Scientist: A tryptophan in one of the target's loops stands out at this site, next to a helix carrying an aspartate and a phenylalanine. The target is a Bet v I/Major latex protein domain-containing protein, and the design is a 64-residue minibinder.

Target sequence: MGEESKAKWEGKFIVELAENSAEQVWPYIEDFCNIHKLIPLNICYKLEGMQGQPGLIRYCANTIKGDDADTETTIMNWAKEKLLSIDHVQRCLSYEIGENNMGFKSYVATMKVVAFNEDAEVGGCKIEWGFVSDPVEGWILQDLNSFIHSNLQVMAKNIEAACSEAT

Starting binder: SREEMIEKIEELIEEIAKLDPKKRFLRYYLPLLEHMDDEKLKEILEVAEKRLEEVKKKKEEEKQ

Predicted structure:
């Protein structure tokens, strides 16, 4: 039994990529274990499973230079994230955060790439990043909203840059 | 300057985290700062300053 009567936190954030099609953008989103190329994340690698299949788990971590013991790099925050579903036609995937040291207990997210015009692959697209989570101890909802939204903005800029270089 | 804002935000976040362990999650923003525009940095700076004042006030009330 969960503690289900407590209100869940929910958010949905959108960023537009005016000059990149959904077809150009989706490959970067679907590449689950390479998200460190899209957001400011030091470490990301496949921990378990097969690329493109539900059950794939990525290990994600950021580091910080330690002040308290020595100057060596130490792990600041980490999470194991499991791919729950992926649909290449709808360009949508979902994942959950499992083990982590960030206080997440029940976090599920959806990433979707939506063309501006479904009838044409010309023009831009948008990336939608939605989540549902139990409240994260020590945080307020605005903290999680800001964290996700900021990462999404960086992700879009990096995808745009990557698409330009690939041409 | 932008660099001065980022340095100040980093200092504030670390001070807050030392005074209130429940606020250690603020460190998760550190890797994002260099990717934010100046307006977002100003917003974060103002929020961090406010949070530090709140933590200091809470600490002073506990001494009384």
């Amino acid at each position: 039994m969960g503690e289900e009567s407590k209100a869940k936190w929910e958010g949905k954030f959108i960023v537009e990529l005016a000059e990149n099609s959904a077809e150009q953008v989706w490959p970067y989103i679907e590449d689950f274990c390479n998200i460190h190329k899209l957001i400011p994340l030091n470490i990301c690698y496949k921990l378990e499973g097969m690329q493109g299949q539900p059950g794939l788990i990525r290990y994600c971590a950021n580091t910080i230079k330690g002040d308290d013991a020595d100057t060596e790099t130490t792990i600041m925050n980490w999470a194991k994230e499991k791919l729950l579903s992926i649909d290449h036609v709808q360009r949508c995937l979902s994942y959950e955060i499992g083990e982590n040291n960030m206080g997440f207990k029940s976090y599920v997210a959806t990433m979707k790439v939506v063309a501006f015009n479904e009838d044409a692959e010309v023009g831009g697209c948008k990336i939608e990043w939605g989540f549902v989570s139990d409240p994260v101890e020590g945080w307020i909802l605005q903290d999680l909203n800001s964290f996700i939204h900021s990462n999404l903005q960086v992700m879009a800029k990096n995808i745009e840059a990557a698409c330009s270089e690939a041409t | 300057s932008r660099e001065e804002m980022i340095e100040k935000i980093e200092e504030l976040i670390e001070e807050i985290a030392k005074l209130d362990p429940k606020k250690r999650f603020l460190r998760y923003y550190l890797p994002l700062l260099e990717h934010m525009d100046d307006e977002k940095l100003k917003e974060i700076l103002e929020v961090a300053e406010k949070r530090l004042e709140e933590v200091k006030k809470k600490k002073e009330e506990e001494k009384q």

How does the binder meet it?

Colleague: Mainly through its second helix, where F25, Y28, Y29, L32 and H35 face the target's W139, D143, F147 and their neighbours. Every structure here, and every gain, loss or tie, is computed rather than measured.

Scientist: What does L to I at position 32, in that helix, do?

Colleague: It comes out behind in the prediction. L32 packs against the target's P40, F147, S150 and N151, while the isoleucine variant has no reliable pose. Branching nearer the backbone may spoil the fit.

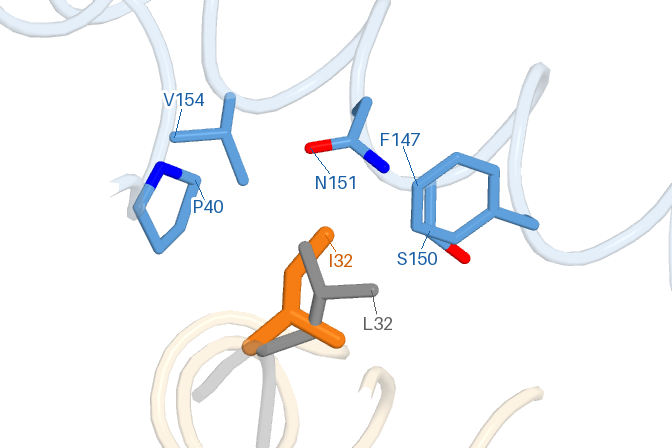
L to I at position 32 near target P40, F147 and N151, with the old side chain gray, the new one orange and target residues blue. In every panel, a dashed line is a polar contact in that particular model; the text follows the consensus of the predictions, so the two can differ.

Scientist: And Y to L at position 28, one turn earlier?

Colleague: That substitution is predicted to be beneficial, and gives the new parent, the design that later steps build on. Leucine keeps tyrosine's packing on the target's N77, W139 and F147, though not M102. This largely hydrophobic patch may prefer a side chain without a hydroxyl.

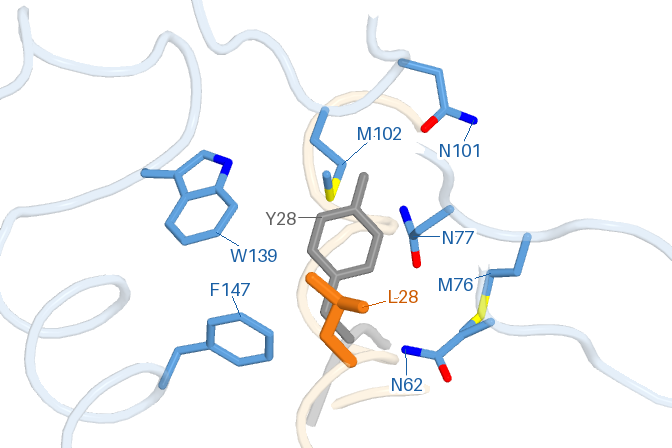
Y to L at position 28, with target N77, M102, W139 and F147.

Scientist: What about F to Y at position 25, in the same helix?

Colleague: It comes out far ahead in the prediction and is carried forward. The ring still rests on the target's W139 and D143, giving up G138, but now hydrogen-bonds to D143 and the I140 backbone. The binder's K23 also gains a bond to the backbone of target G138. The added hydroxyl probably anchors the ring against this loop.

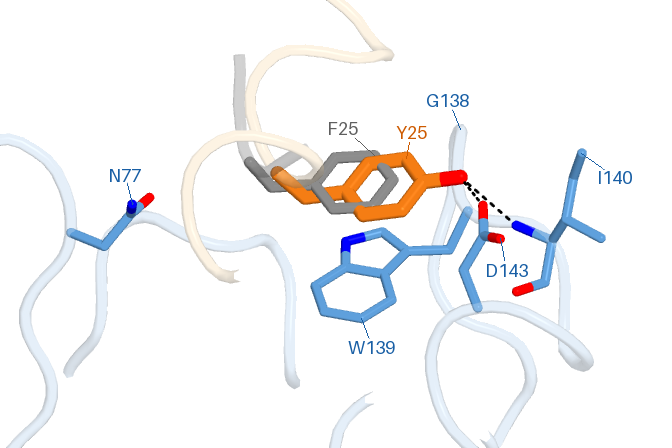
F to Y at position 25, with target W139, I140 and D143.

Scientist: Then Y to R at position 25?

Colleague: The step is predicted to be strongly deleterious, and no dependable pose emerges. Arginine could in principle pair with the target's D143, but it presumably cannot replace a rigid ring lying against W139.

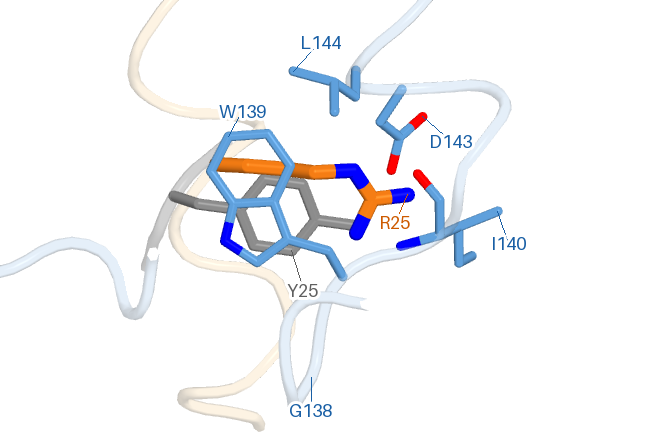
Y to R at position 25, laid onto the earlier design's pose, with target W139, I140 and D143.

Scientist: Suppose we combine K to E at position 23, in the loop before that helix, with Y to R at position 29.

Colleague: The pair falls far behind in the prediction, with its placement uncertain. In the parent, K23 bonds to the target's G138 backbone, while Y29 packs on S146 and F147 and bonds to the backbone of D143 and F147. Reversing a charge near an acidic stretch or removing the ring could each be responsible.

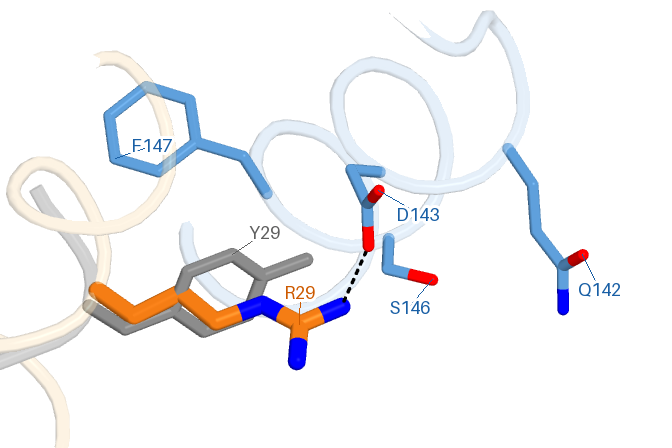
Y to R at position 29, with target D143, S146 and F147.

Scientist: How about R to P at position 51, in the third helix?

Colleague: That is predicted to be highly deleterious, leaving no trustworthy pose. R51 forms a salt bridge with the target's D143. Proline removes the charge and tends to break helices, and both may matter.

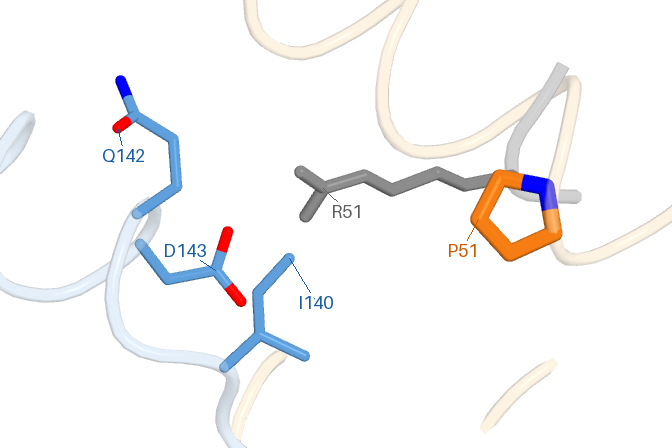
R to P at position 51, with target I140, Q142 and D143.

Scientist: What happens with Y to I at position 29?

Colleague: It lands far behind in the prediction, and the model cannot settle on a complex. Isoleucine has neither the flat ring that lies on the target's S146 and F147 nor a hydroxyl, so hydrophobicity alone seems insufficient.

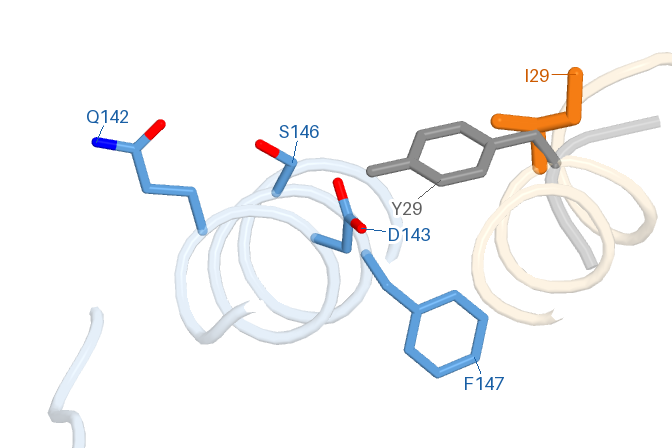
Y to I at position 29, with target D143, S146 and F147.

Scientist: Next door, L to V at position 30?

Colleague: It is predicted to be neutral, so the parent stays. Neither side chain touches the target consistently, which may explain the tolerance.

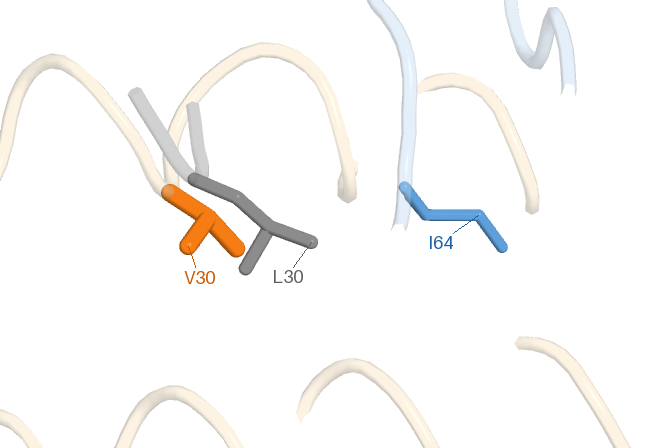
L to V at position 30, with target I64.

Scientist: And Y to W at position 25?

Colleague: The prediction puts it far behind. Tryptophan still packs on the target's W139 and D143, but trades the hydrogen bonds to I140 and D143 for one to the G138 backbone, and the binder's K22 and K23 lose hold of G138. The larger ring apparently cannot put its donor where tyrosine does.

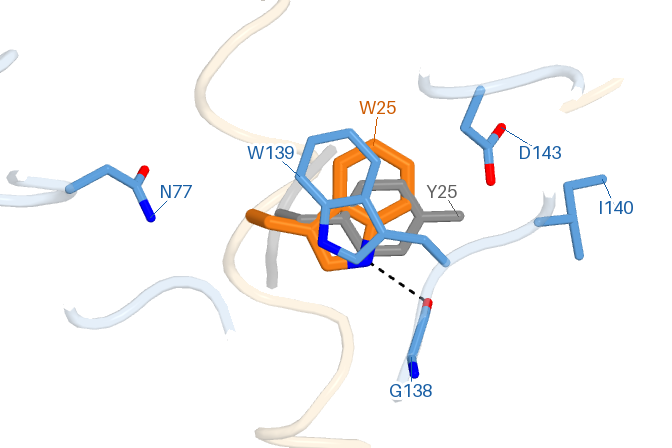
Y to W at position 25, with target G138, W139, I140 and D143.

Scientist: What of E to R at position 14, in the first helix?

Colleague: The predicted effect is neutral, and it is not kept. Glutamate only grazes the target's I64, and arginine grazes D67. The binder's K22 and H35 lose their packing on target G138 and P40, seemingly at little cost.

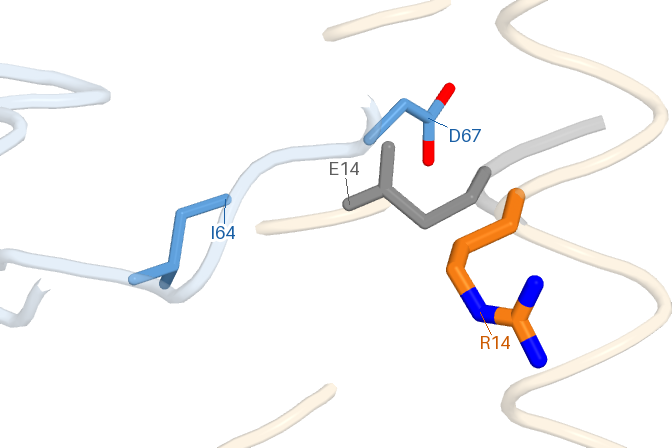
E to R at position 14, with target I64 and D67.

Scientist: In the second helix, R to K at position 27 with L to F at position 30?

Colleague: Together they come out level with the parent in the prediction, and are not retained. Lysine drops arginine's packing on the target's M76, and position 30 still has no lasting contact. Both look peripheral.

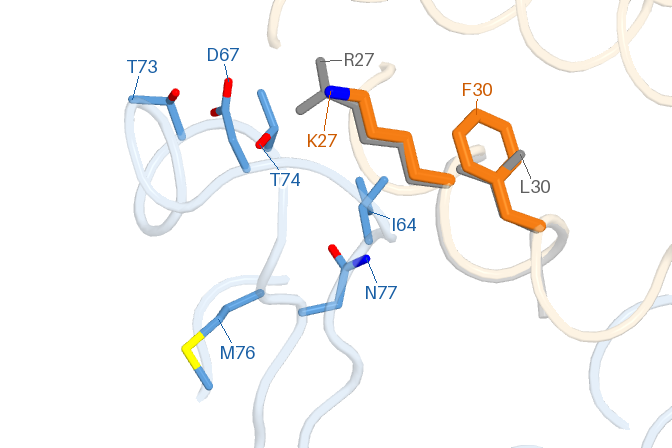
R to K at position 27 and L to F at position 30, with target I64, M76 and N77.

Scientist: How does L to I at position 26 fare?

Colleague: It is predicted to be strongly deleterious. L26 merely brushes the target's D143 and isoleucine makes no stable contact, which hardly explains so large a drop. The binder's K22, Y29 and H35 each lose an interaction, so the branched side chain may disturb how the helix sits.

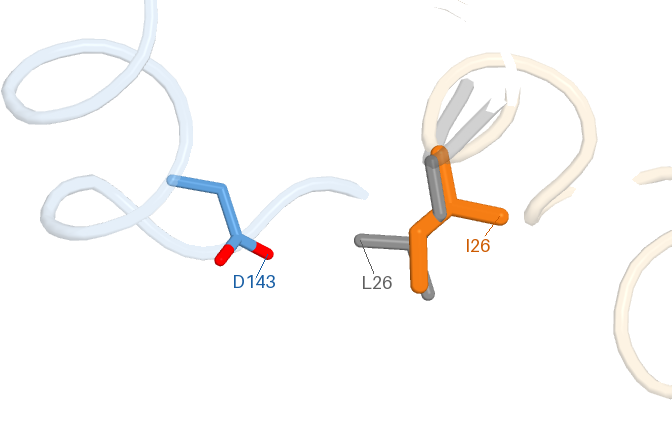
L to I at position 26, with target D143.

Scientist: And Y to H at position 25, with R to K at position 27?

Colleague: That combination comes out far behind in the prediction. Histidine keeps the packing on the target's W139 and the bond to D143 but misses the I140 backbone, while lysine still touches M76. The binder's K22 and K23 also let go of target G138. Since K27 was tolerated in another pairing, the shorter histidine is the likelier cause, though it is not isolated.

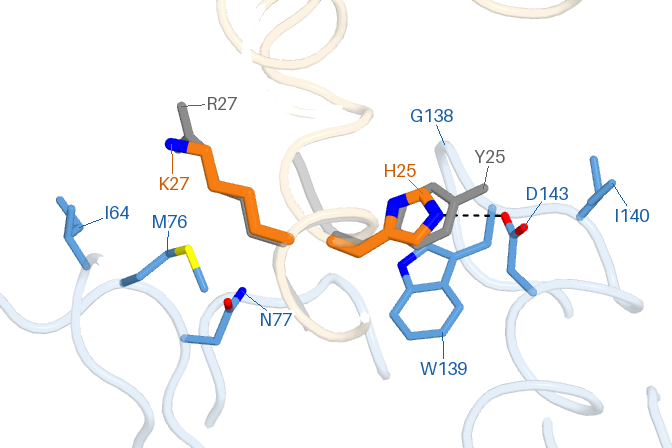
Y to H at position 25 and R to K at position 27, with target M76, W139, I140 and D143.

Scientist: Take L to Q at position 28 with Y to S at position 29.

Colleague: This step is predicted to be heavily deleterious. Glutamine stays on the target's W139 and F147 but loses N77 and M102, which leucine reaches in the current parent. Serine keeps none of Y29's contacts, and the binder's Y25 loses its bond to target I140. Both substitutions remove nonpolar surface, so either could contribute.

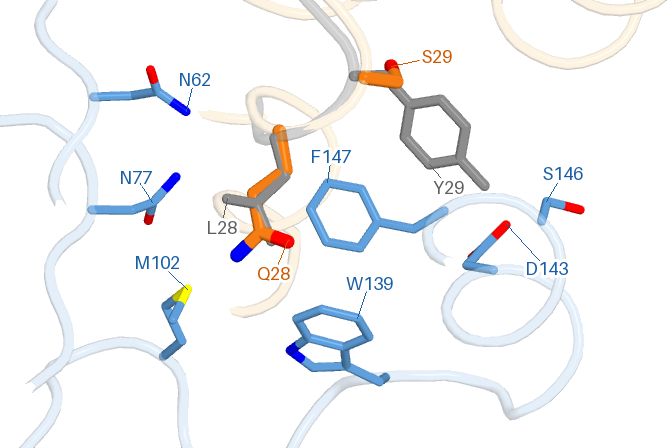
L to Q at position 28 and Y to S at position 29, with target M102, W139, S146 and F147.

Scientist: What if L to Q at position 28 comes with K to R at position 23?

Colleague: It too finishes far behind in the prediction. Glutamine touches the same target residues as leucine, and arginine keeps the G138 bond while adding packing on I140, though the binder's K22 loses a salt bridge with target E137. The contacts explain little. Burying a polar amide may be costly, but glutamine is not tested alone.

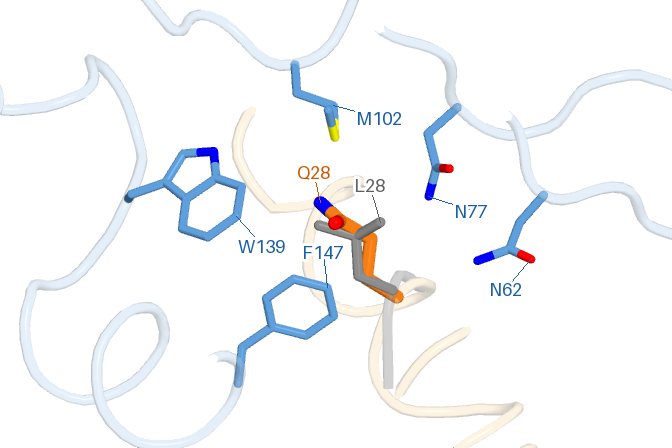
L to Q at position 28, with target N77, M102, W139 and F147.

Scientist: Now L to F at position 28, with A to L at position 48 in the third helix?

Colleague: The pair is predicted to be beneficial and becomes the parent. Phenylalanine covers the target's N77, M102, W139 and F147, as leucine does. On the binder, Y25 gains packing on target F147, K40 bonds to S146, and Y29 swaps its backbone bonds for a bond to D143. Position 48 has no steady target contact either way. The ring may fill the patch better, or L48 may firm up the fold; the credit cannot be divided.

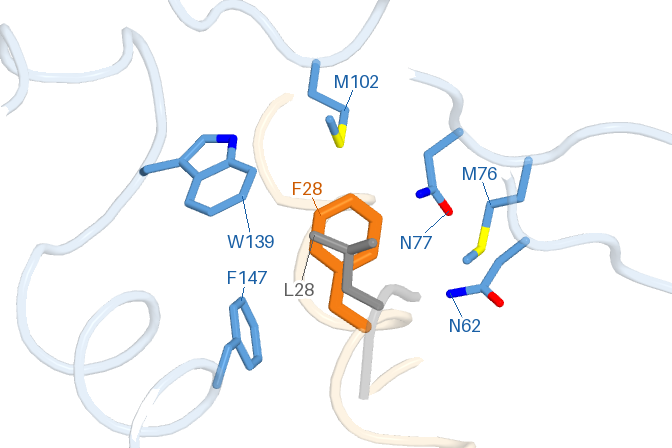
L to F at position 28, with target N77, M102, W139 and F147.

Scientist: From there, F to R at position 28?

Colleague: It drops far behind in the prediction and yields no convincing pose. A charge among the target's M102, W139 and F147 is probably expensive to bury.

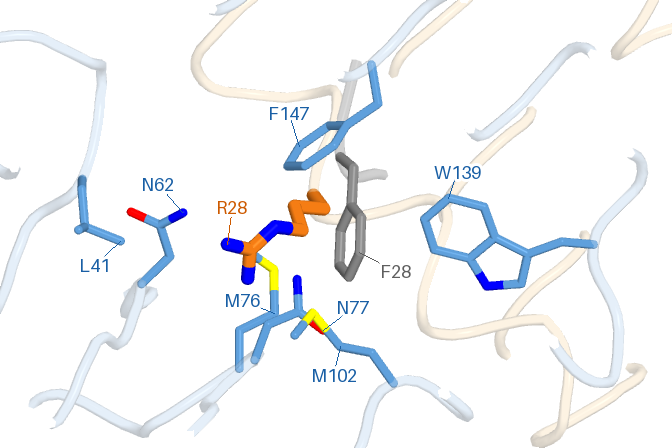
F to R at position 28, with target M102, W139 and F147.

Scientist: And L to Y at position 32?

Colleague: The substitution is predicted to be strongly deleterious. Tyrosine gains a hydrogen bond to the target's N151 but loses leucine's packing on F147, and the binder's P31 comes off target P40. The new bond apparently cannot make up for a poorer fit.

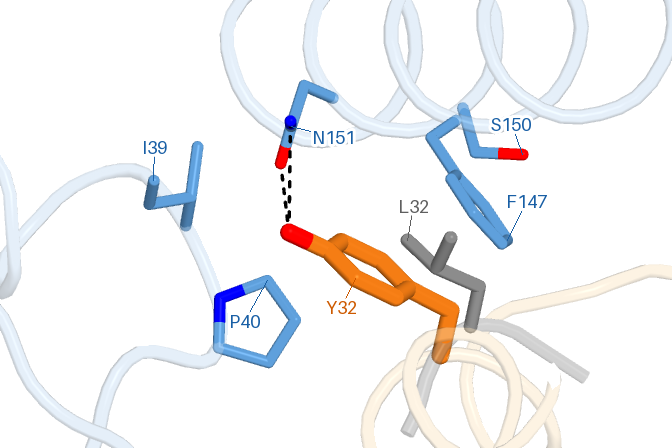
L to Y at position 32, with target P40, F147, S150 and N151.

Scientist: Which design is best overall?

Colleague: The one with F to Y at position 25, Y to F at position 28 and A to L at position 48. It comes out far ahead of the start in the prediction, with a confidently modelled interface.

Final binder: SREEMIEKIEELIEEIAKLDPKKRYLRFYLPLLEHMDDEKLKEILEVLEKRLEEVKKKKEEEKQ

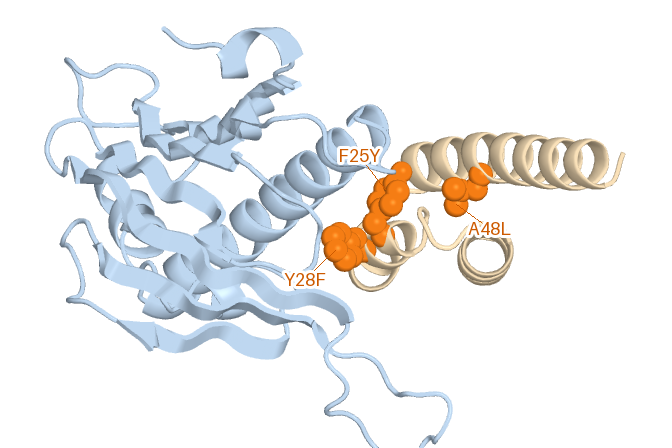
The final complex, with the target pale blue, the binder pale orange and the side chains that differ from the start as orange spheres.

Scientist: So what does this target want from a binder?

Colleague: The predictions favor tyrosine at binder position 25, lying on the target's W139 and bonding to D143 and the I140 backbone. They favor a nonpolar side chain at 28, phenylalanine or leucine, against M102, W139 and F147. Tyrosine at 29 suits S146 and F147, leucine at 32 fits between P40 and F147, and arginine at 51 pairs with D143. Binder positions 14, 27 and 30 appear tolerant. The predictions argue against polar or charged residues at 28, losing the ring at 29, other rings or arginine in place of Y25, isoleucine at 26 or 32, tyrosine at 32 and proline at 51.